Q: The target is a Knr4/Smi1-like domain-containing protein from Intrasporangiaceae: MALTGSPSASRPQNVRDARWGEAVSDEEIAAAEQQLGLRLPPDWRDFLQGGPWLREGWLASGQFLQCYGPTEASELIAAWDPGAARHPGIYLLGGDGSRDLYCVDLRDAKPAVQLTDITSSGWHDAEPLLPSVSQFVDAIRDGSLRAYPQQ

The starting minibinder is: MSRLRNRRIRNYKGEDDPNVTEESLLQIFRFLVAYFEIQGRSARSEEDLEDLEEVVSEGIQRLARRLERIRRQ

The two are predicted to dock like this:
Amino acid sequence: MALTGSPSASRPQNVRDARWGEAVSDEEIAAAEQQLGLRLPPDWRDFLQGGPWLREGWLASGQFLQCYGPTEASELIAAWDPGAARHPGIYLLGGDGSRDLYCVDLRDAKPAVQLTDITSSGWHDAEPLLPSVSQFVDAIRDGSLRAYPQQ
Amino acid sequence: MSRLRNRRIRNYKGEDDPNVTEESLLQIFRFLVAYFEIQGRSARSEEDLEDLEEVVSEGIQRLARRLERIRRQ
């Protein structure tokens, strides 16, 4: 009964086959920030703490999306780019469940959301997708997010 | 619907980047293992697992090509 127990007014609409994350605690946020040496963007923290938040599902746009909780993101970054040597400032927001990763460079005060992938060797392999985390969250909530809007 | 259907072919300009090293490629291999484990936990079907295997195999092949290029220099 997860949906009946926890839906909020801000939940993404029209998500097929959704799995939802429970609201993330201040303690879990702080632990990830300490491990990474970074502060999460306020809008992303609000998304994760305003749960239930979309952990994964098919958006109305046709995009399969996974969003990472802060512990999972921290674990992936530690395995992928220990010490952020290849991507200074990186934080991973999520991915397409496949090759693509959504990320931000937290050295910027208002970072763009960028698209990269699981074999990225550095920031040169990433490209801007949306100008802000706020717009990324909005695109998730209204179901419009796509990594590849045109083929 | 396969998770692979909606992706575009990416331009990997960094393949010739002199900052790409054997150690950085080994770090990416370690990530692919962790990624496979995480994605395998969320797999919902045999098709999802097959798609995941294909994604990891493509990643390994790309990294092997980059490693071979470095070792020839």
């Amino acid at each position: 009964m997860a949906l009946t127990g926890s839906p909020s007014a801000s939940r993404p609409q029209n998500v097929r086959d959704a799995r939802w994350g429970e609201a993330v605690s201040d303690e879990e946020i702080a632990a990830a920030e300490q491990q990474l040496g970074l502060r999460l963007p306020p809008d992303w923290r609000d998304f994760l703490q305003g749960g239930p938040w979309l952990r994964e599902g098919w958006l109305a746009s046709g995009q399969f999306l996974q969003c990472y909780g802060p512990t999972e993101a921290s674990e992936l970054i530690a395995a992928w780019d220990p010490g952020a040597a290849r991507h200074p400032g990186i934080y991973l927001l999520g991915g397409d469940g496949s090759r693509d990763l959504y990320c931000v460079d937290l050295r910027d005060a208002k970072p763009a959301v960028q698209l990269t992938d699981i074999t990225s060797s550095g920031w040169h392999d990433a490209e801007p997708l949306l100008p802000s985390v706020s717009q990324f969250v909005d695109a998730i909530r209204d179901g419009s997010l796509r990594a590849y809007p045109q083929q | 619907m396969s998770r692979l259907r909606n992706r575009r072919i990416r331009n990997y300009k960094g393949e010739d980047d002199p900052n790409v090293t054997e150690e950085s490629l080994l770090q990416i291999f370690r990530f692919l293992v962790a990624y496979f484990e995480i994605q395998g936990r969320s797999a919902r079907s045999e098709e999802d697992l097959e798609d995941l295997e294909e994604v990891v195999s493509e990643g390994i092949q790309r990294l092997a090509r980059r490693l071979e290029r470095i070792r020839r220099q």

A: All structures and binding effects here are computed predictions, and none has been tested experimentally.

Q: I only have budget for variants that improve binding. Does F31L qualify?

A: It doesn't; predicted binding goes down. F31, in the binder's first helix, rests against the target's L76, A79, W80 and I118. With leucine, the complex cannot be modeled confidently. This hydrophobic patch may need the broad face of an aromatic ring.

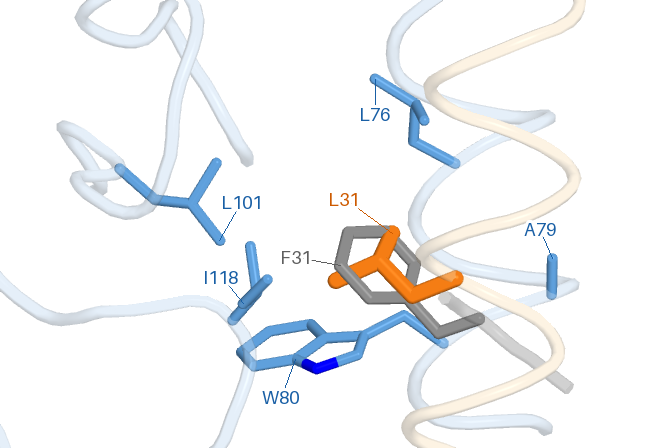
F31L, with the old side chain in gray, the new one in orange and target residues L76, A79, W80, L101 and I118 in blue. In every panel, a dashed line is a polar contact in that particular model; some don't hold up in repeat predictions, and the text doesn't count them.

Q: Does Q39M render the binder less effective at binding the target?

A: No; it is predicted to be about equally effective. Q39, in the same helix, hydrogen-bonds to the target's Q66 and touches G97. Methionine leans on the target's Y68 instead as the binder repositions, perhaps offsetting the lost bond. The starting design remains the incumbent.

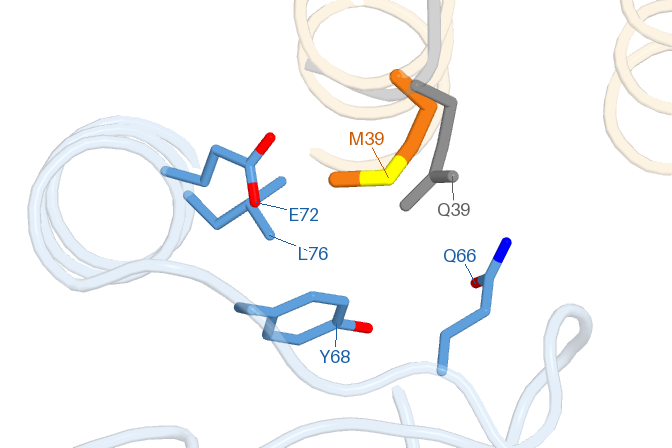
Q39M near target residues Q66, Y68, E72 and L76.

Q: Does R10M with F31I compromise binding relative to the incumbent?

A: Yes, the prediction is weaker binding. R10, in the binder's N-terminal loop, forms a salt bridge with the target's D117 and a hydrogen bond to its D125 backbone. The variant removes both that charge and the F31 ring, and has no reliable placement. Either loss could be responsible.

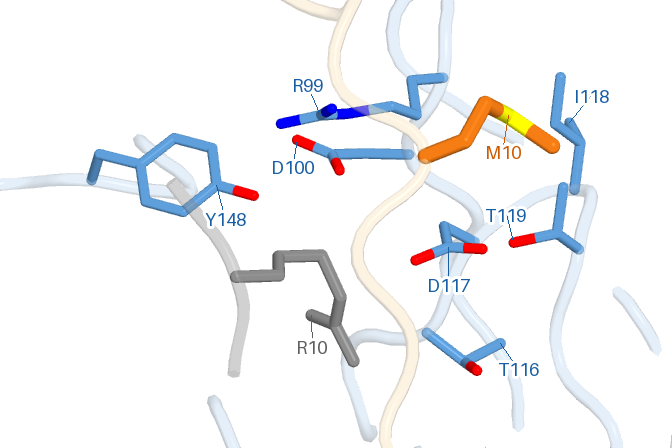
R10M, overlaid on the incumbent's pose, near target residues R99, D100, T116 and D117.

Q: Estimate whether R3Y with Q27Y improves, impairs, or maintains binding.

A: It likely maintains it. The binder's R3 lies against the target's W58, F64 and G97, whereas tyrosine finds no lasting partner. In the first helix, position 27 trades the target's P82 for R86 and S121 as the binder moves. The effects may cancel, or both may be small.

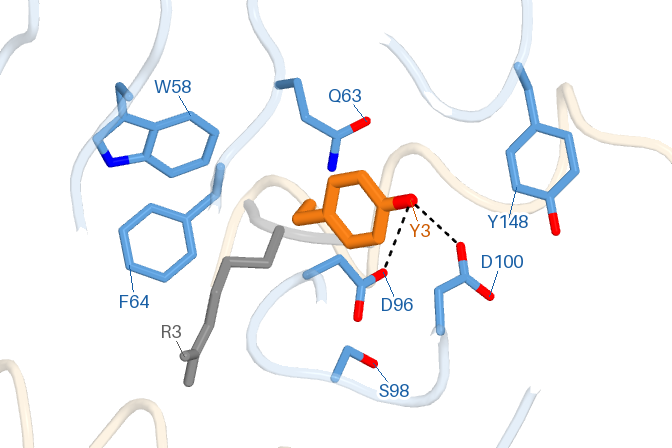
R3Y near target residues W58, Q63, F64 and D96.

Q: Does F31I with Q39Y earn a place in my budget?

A: It doesn't; predicted binding falls sharply. The ring serving the target's hydrophobic patch and the amide bonding to its Q66 are both replaced, and the binding mode becomes uncertain. Every variant lacking F31 has fared worse, though the bulky tyrosine could also contribute here.

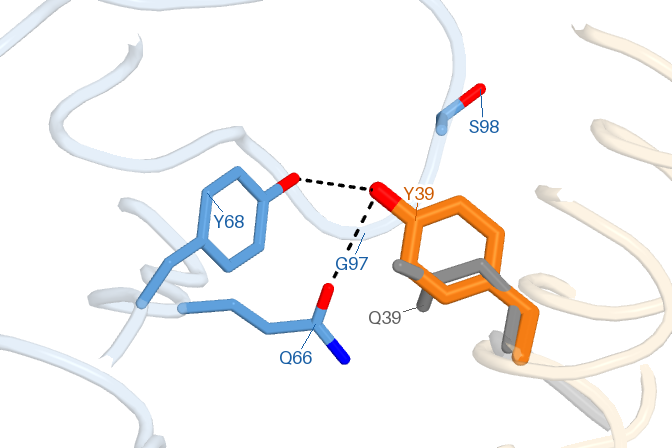
Q39Y near target residues Q66, Y68, G97 and S98.

Q: Does R44E make the binder less effective?

A: No, more effective, according to the prediction. R44, in the loop between the binder's helices, bonds to the target's D17 backbone and pairs with E56, but also sits near the target's positive R19. Glutamate has no persistent contact, yet the binder resettles and its E23 pairs with the target's R86. Relief of repulsion from R19 may explain the gain. This variant becomes the incumbent.

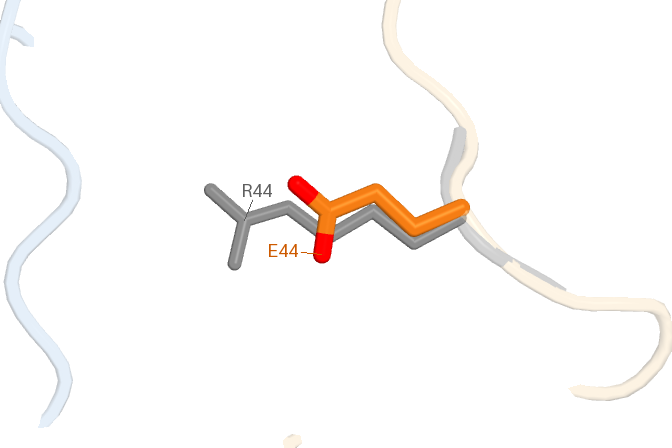
R44E, with no target residue close enough to be drawn.

Q: Does Q27D with R71E compromise binding?

A: No, it's a large predicted improvement, and both substitutions are kept. In the incumbent, Q27 touches the target's W80 and hydrogen-bonds to R86 and the S120 backbone. Aspartate holds none of these, and position 71, in the second helix, has no stable contact either way. The binder shifts, bringing its Y12 against the target's D117 and D125, but the contacts don't explain so large a gain.

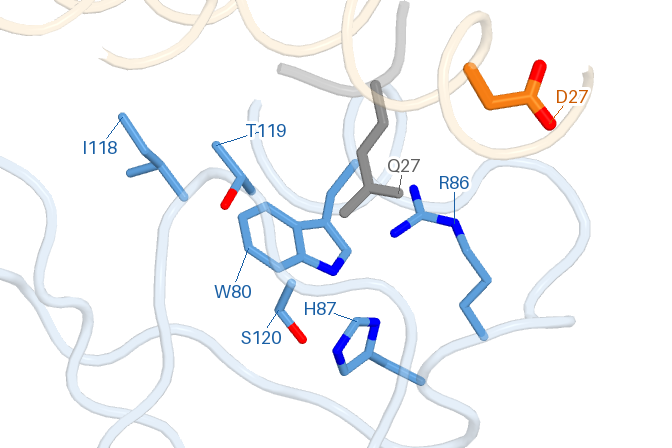
Q27D near target residues W80, R86, H87 and S120.

Q: Estimate the effect of R5Q with R10F.

A: It likely impairs binding severely. The binder's R5 only grazes the target's W58, and glutamine drifts away. R10 now forms salt bridges with the target's D100 and D117, while phenylalanine merely touches I118 in an altered pose. Losing a cation between two acids is a plausible cause, although R5Q may contribute.

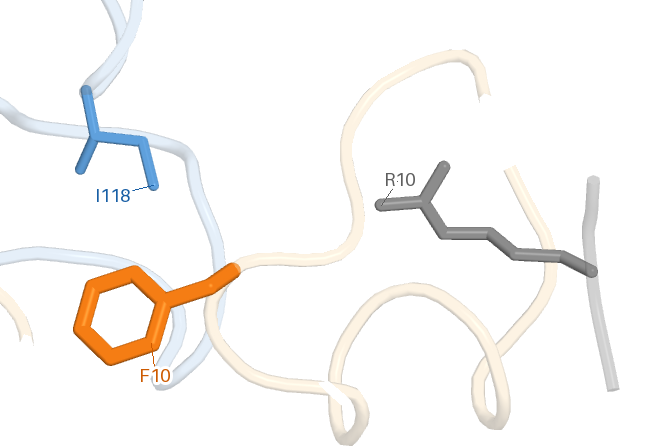
R10F near target residue I118.

Q: Does L4A with R8F qualify for the budget?

A: It doesn't; predicted binding drops steeply. In the N-terminal loop, L4 touches the target's S98 and R8 lies along its Y148. The variant docks differently, with alanine at the target's F64 and phenylalanine at G97 and S98. The original side chains may help hold the loop in register.

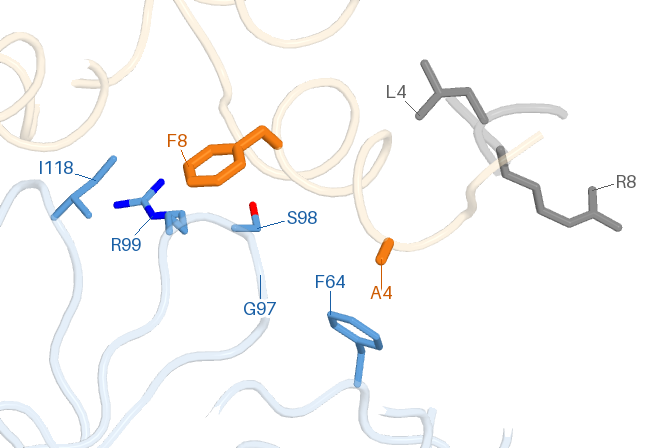
L4A and R8F near target residues F64, G97, S98, R99 and I118.

Q: Does L32V render the binder less effective?

A: Yes, far less effective in the prediction. L32, in the first helix, nestles against the target's I118 and T119. Valine loses both, and the binder slips. It is probably too short to reach, and its branching near the backbone also suits a helix less well.

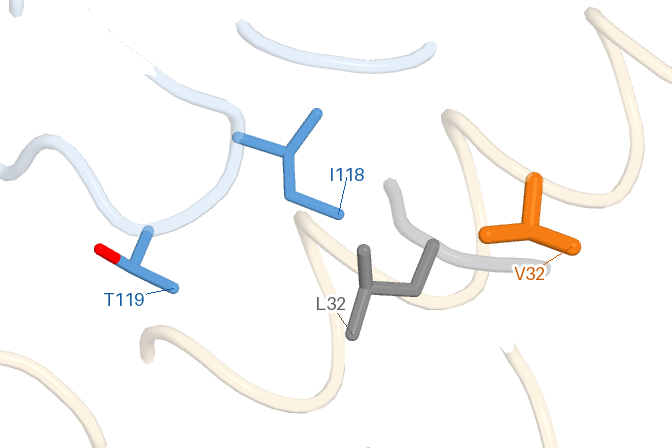
L32V near target residues I118 and T119.

Q: Does R5Y compromise binding relative to the incumbent?

A: Yes, the predicted loss is large. Arginine and tyrosine both just brush the target's W58, so direct contact doesn't explain it. Elsewhere, the binder's L4 leaves the target's S98, and its R10 loses the salt bridge to D100. R5 may support the loop's shape or supply useful charge.

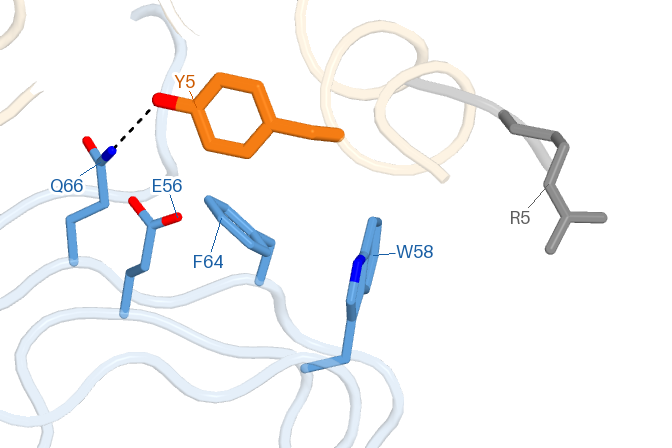
R5Y near target residues E56, W58, F64 and Q66.

Q: Would Y35W with D48A improve, impair, or maintain binding?

A: It likely impairs it greatly. Y35, in the first helix, hydrogen-bonds to the target's S98 backbone and rests on I118; tryptophan moves to Q66 and G97. In the second helix, D48 sits near the target's like-charged E56, and alanine instead meets F64, G97 and S98 as the binder shifts. The new contacts seem not to make up for the disturbed fit.

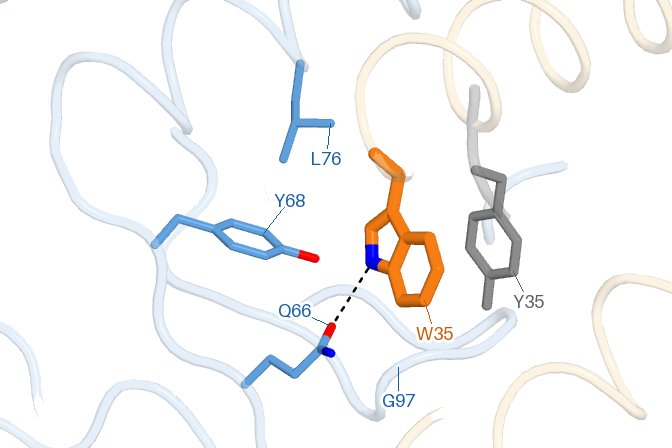
Y35W near target residues Q66, Y68, L76 and G97.

Q: Is S42R with R66E worth my budget?

A: It is; predicted binding goes up, and this becomes the incumbent. S42, late in the first helix, hardly reaches the target's R19. Arginine forms salt bridges with the target's E56 and E72, bonds to its R55 and C67 backbones, and lies against Q66 and Y68. In the binder's second helix, R66E gives up hydrogen bonds to the target's T119. The new arginine is the likelier source of the gain, though neither substitution appears alone.

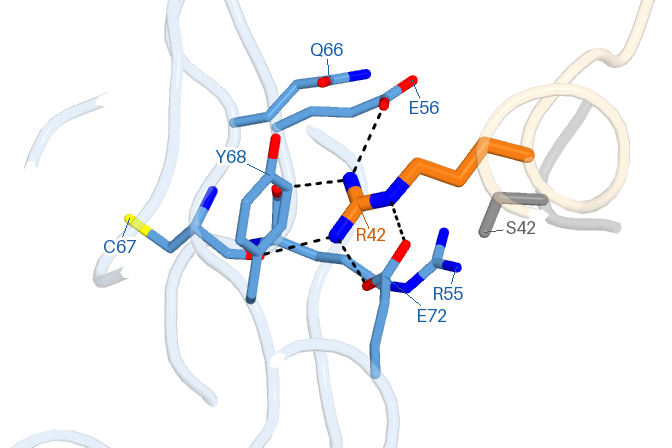
S42R near target residues R55, E56, Q66, C67, Y68 and E72.

Q: Does R8M with S24E make the binder less effective?

A: Yes, it is predicted to be much less effective. The binder's R8 now pairs with the target's D100 and E127 and lies along Y148; methionine keeps none of this. S24, in the first helix, only skims the target's R86, and glutamate makes no regular contact. The lost salt bridges are the more obvious suspect.

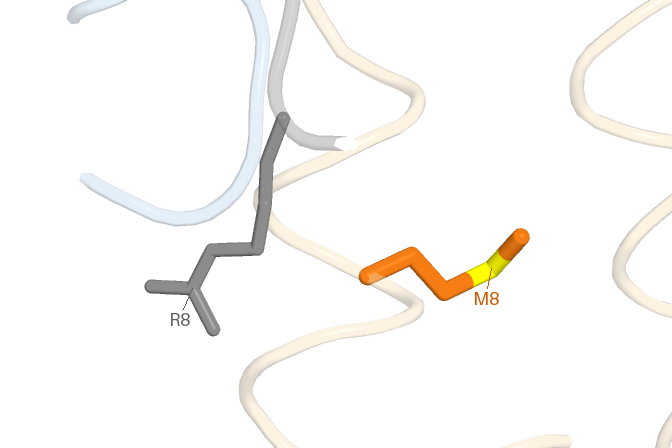
R8M, with no target residue close enough to be drawn.

Q: Does R7A with S24E compromise binding?

A: Yes, heavily, by the prediction. The binder's R7 hydrogen-bonds to the target's S98 and Y148, while alanine scarcely reaches D96. The neighboring R8 also loses the target's E127. Glutamate at 24 does touch the target's R86 here. A loosened loop could explain the drop, but S24E is common to both of these variants and may share the blame.

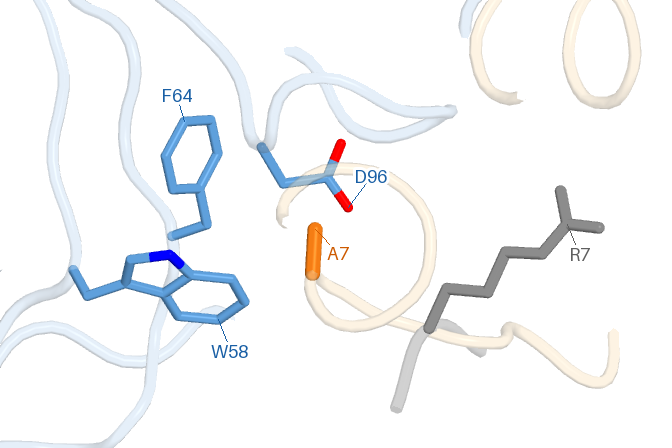
R7A near target residues W58, F64 and D96.

Q: Estimate whether N19F with D27S improves, impairs, or maintains binding.

A: It likely impairs it. The binder's loop residue N19 touches the target's H124, which phenylalanine abandons. D27 has by now formed a salt bridge with the target's R86, and serine moves to W80 instead. This suggests an acid suits position 27, although the two effects cannot be separated.

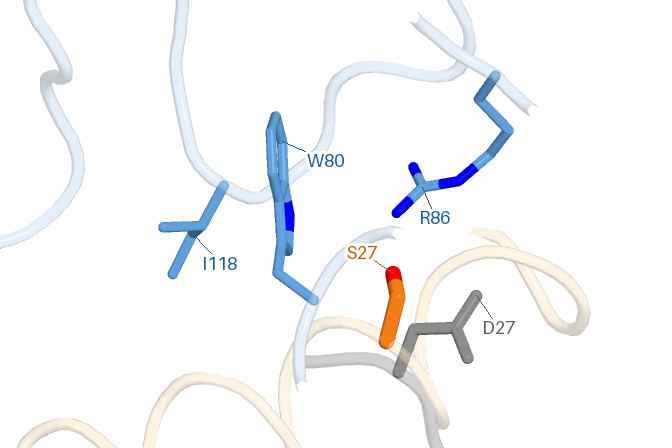
D27S near target residues W80, R86 and I118.

Q: Does Q39I qualify for the budget?

A: It doesn't; predicted binding goes down. Like methionine earlier, isoleucine swaps the hydrogen bond to the target's Q66 for contact with Y68, and the binder's L4 and R7 also lose interactions with the target's S98. Methionine was tolerated in a different background, so isoleucine's stiffer, branched shape may matter more than the lost bond alone.

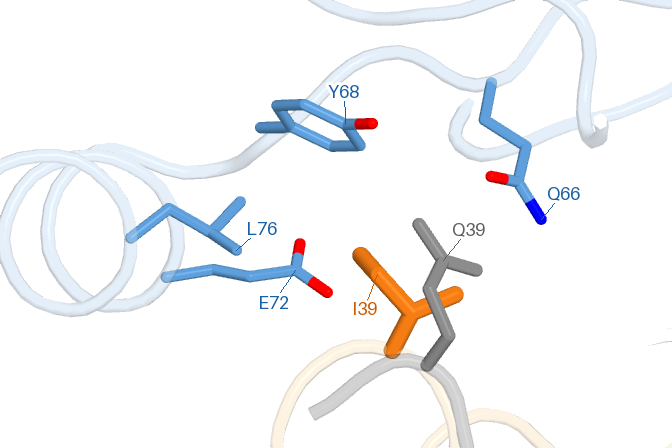
Q39I near target residues Q66, Y68, E72 and L76.

Q: Does E23R with Q39I render the binder less effective?

A: Yes, predicted binding is weaker. Position 23, in the first helix, stays clear of the target with either charge. Isoleucine again trades the target's Q66 for Y68, and the binder shifts. Q39I is unfavorable alone, and E23R does not rescue it.

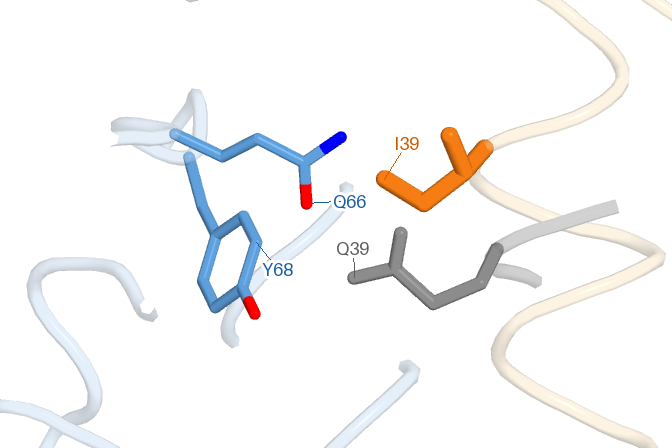
Q39I near target residues Q66 and Y68.

Q: Which design is best overall?

A: The incumbent carrying Q27D, S42R, R44E, R66E and R71E. It has a confidently modeled interface and is predicted to bind far better than the start. Its sequence is: MSRLRNRRIRNYKGEDDPNVTEESLLDIFRFLVAYFEIQGRRAESEEDLEDLEEVVSEGIQRLARELERIERQ

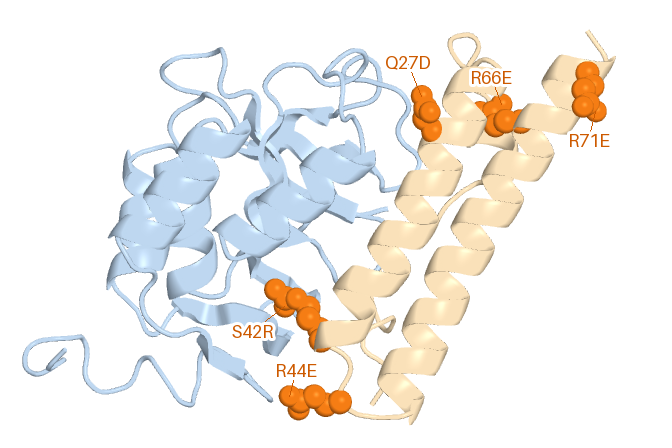
The final complex, with the target in pale blue, the binder in pale orange and side chains that differ from the start as orange spheres.

Q: What does this target want from a binder?

A: The predictions favor a first helix with an aromatic F31 against the target's L76, A79, W80 and I118, and a full-length leucine at 32 reaching I118 and T119. Nearby, they favor tyrosine at 35 bonding to the target's S98 backbone and glutamine at 39 for its Q66.

They also favor matching charges locally. The binder's R8 and R10 serve the target's acidic D100, D117 and E127, and its R42 spans E56 and E72. Acids suit positions 27 and 44, which in the final model pair with the target's R86 and R19. Apart from position 44, this charge advice rests on paired substitutions.

The predictions argue against smaller aliphatic residues at 31, valine at 32, isoleucine at 39, and replacing the loop arginines at 5, 7, 8 and 10, including R5, which hardly meets the target.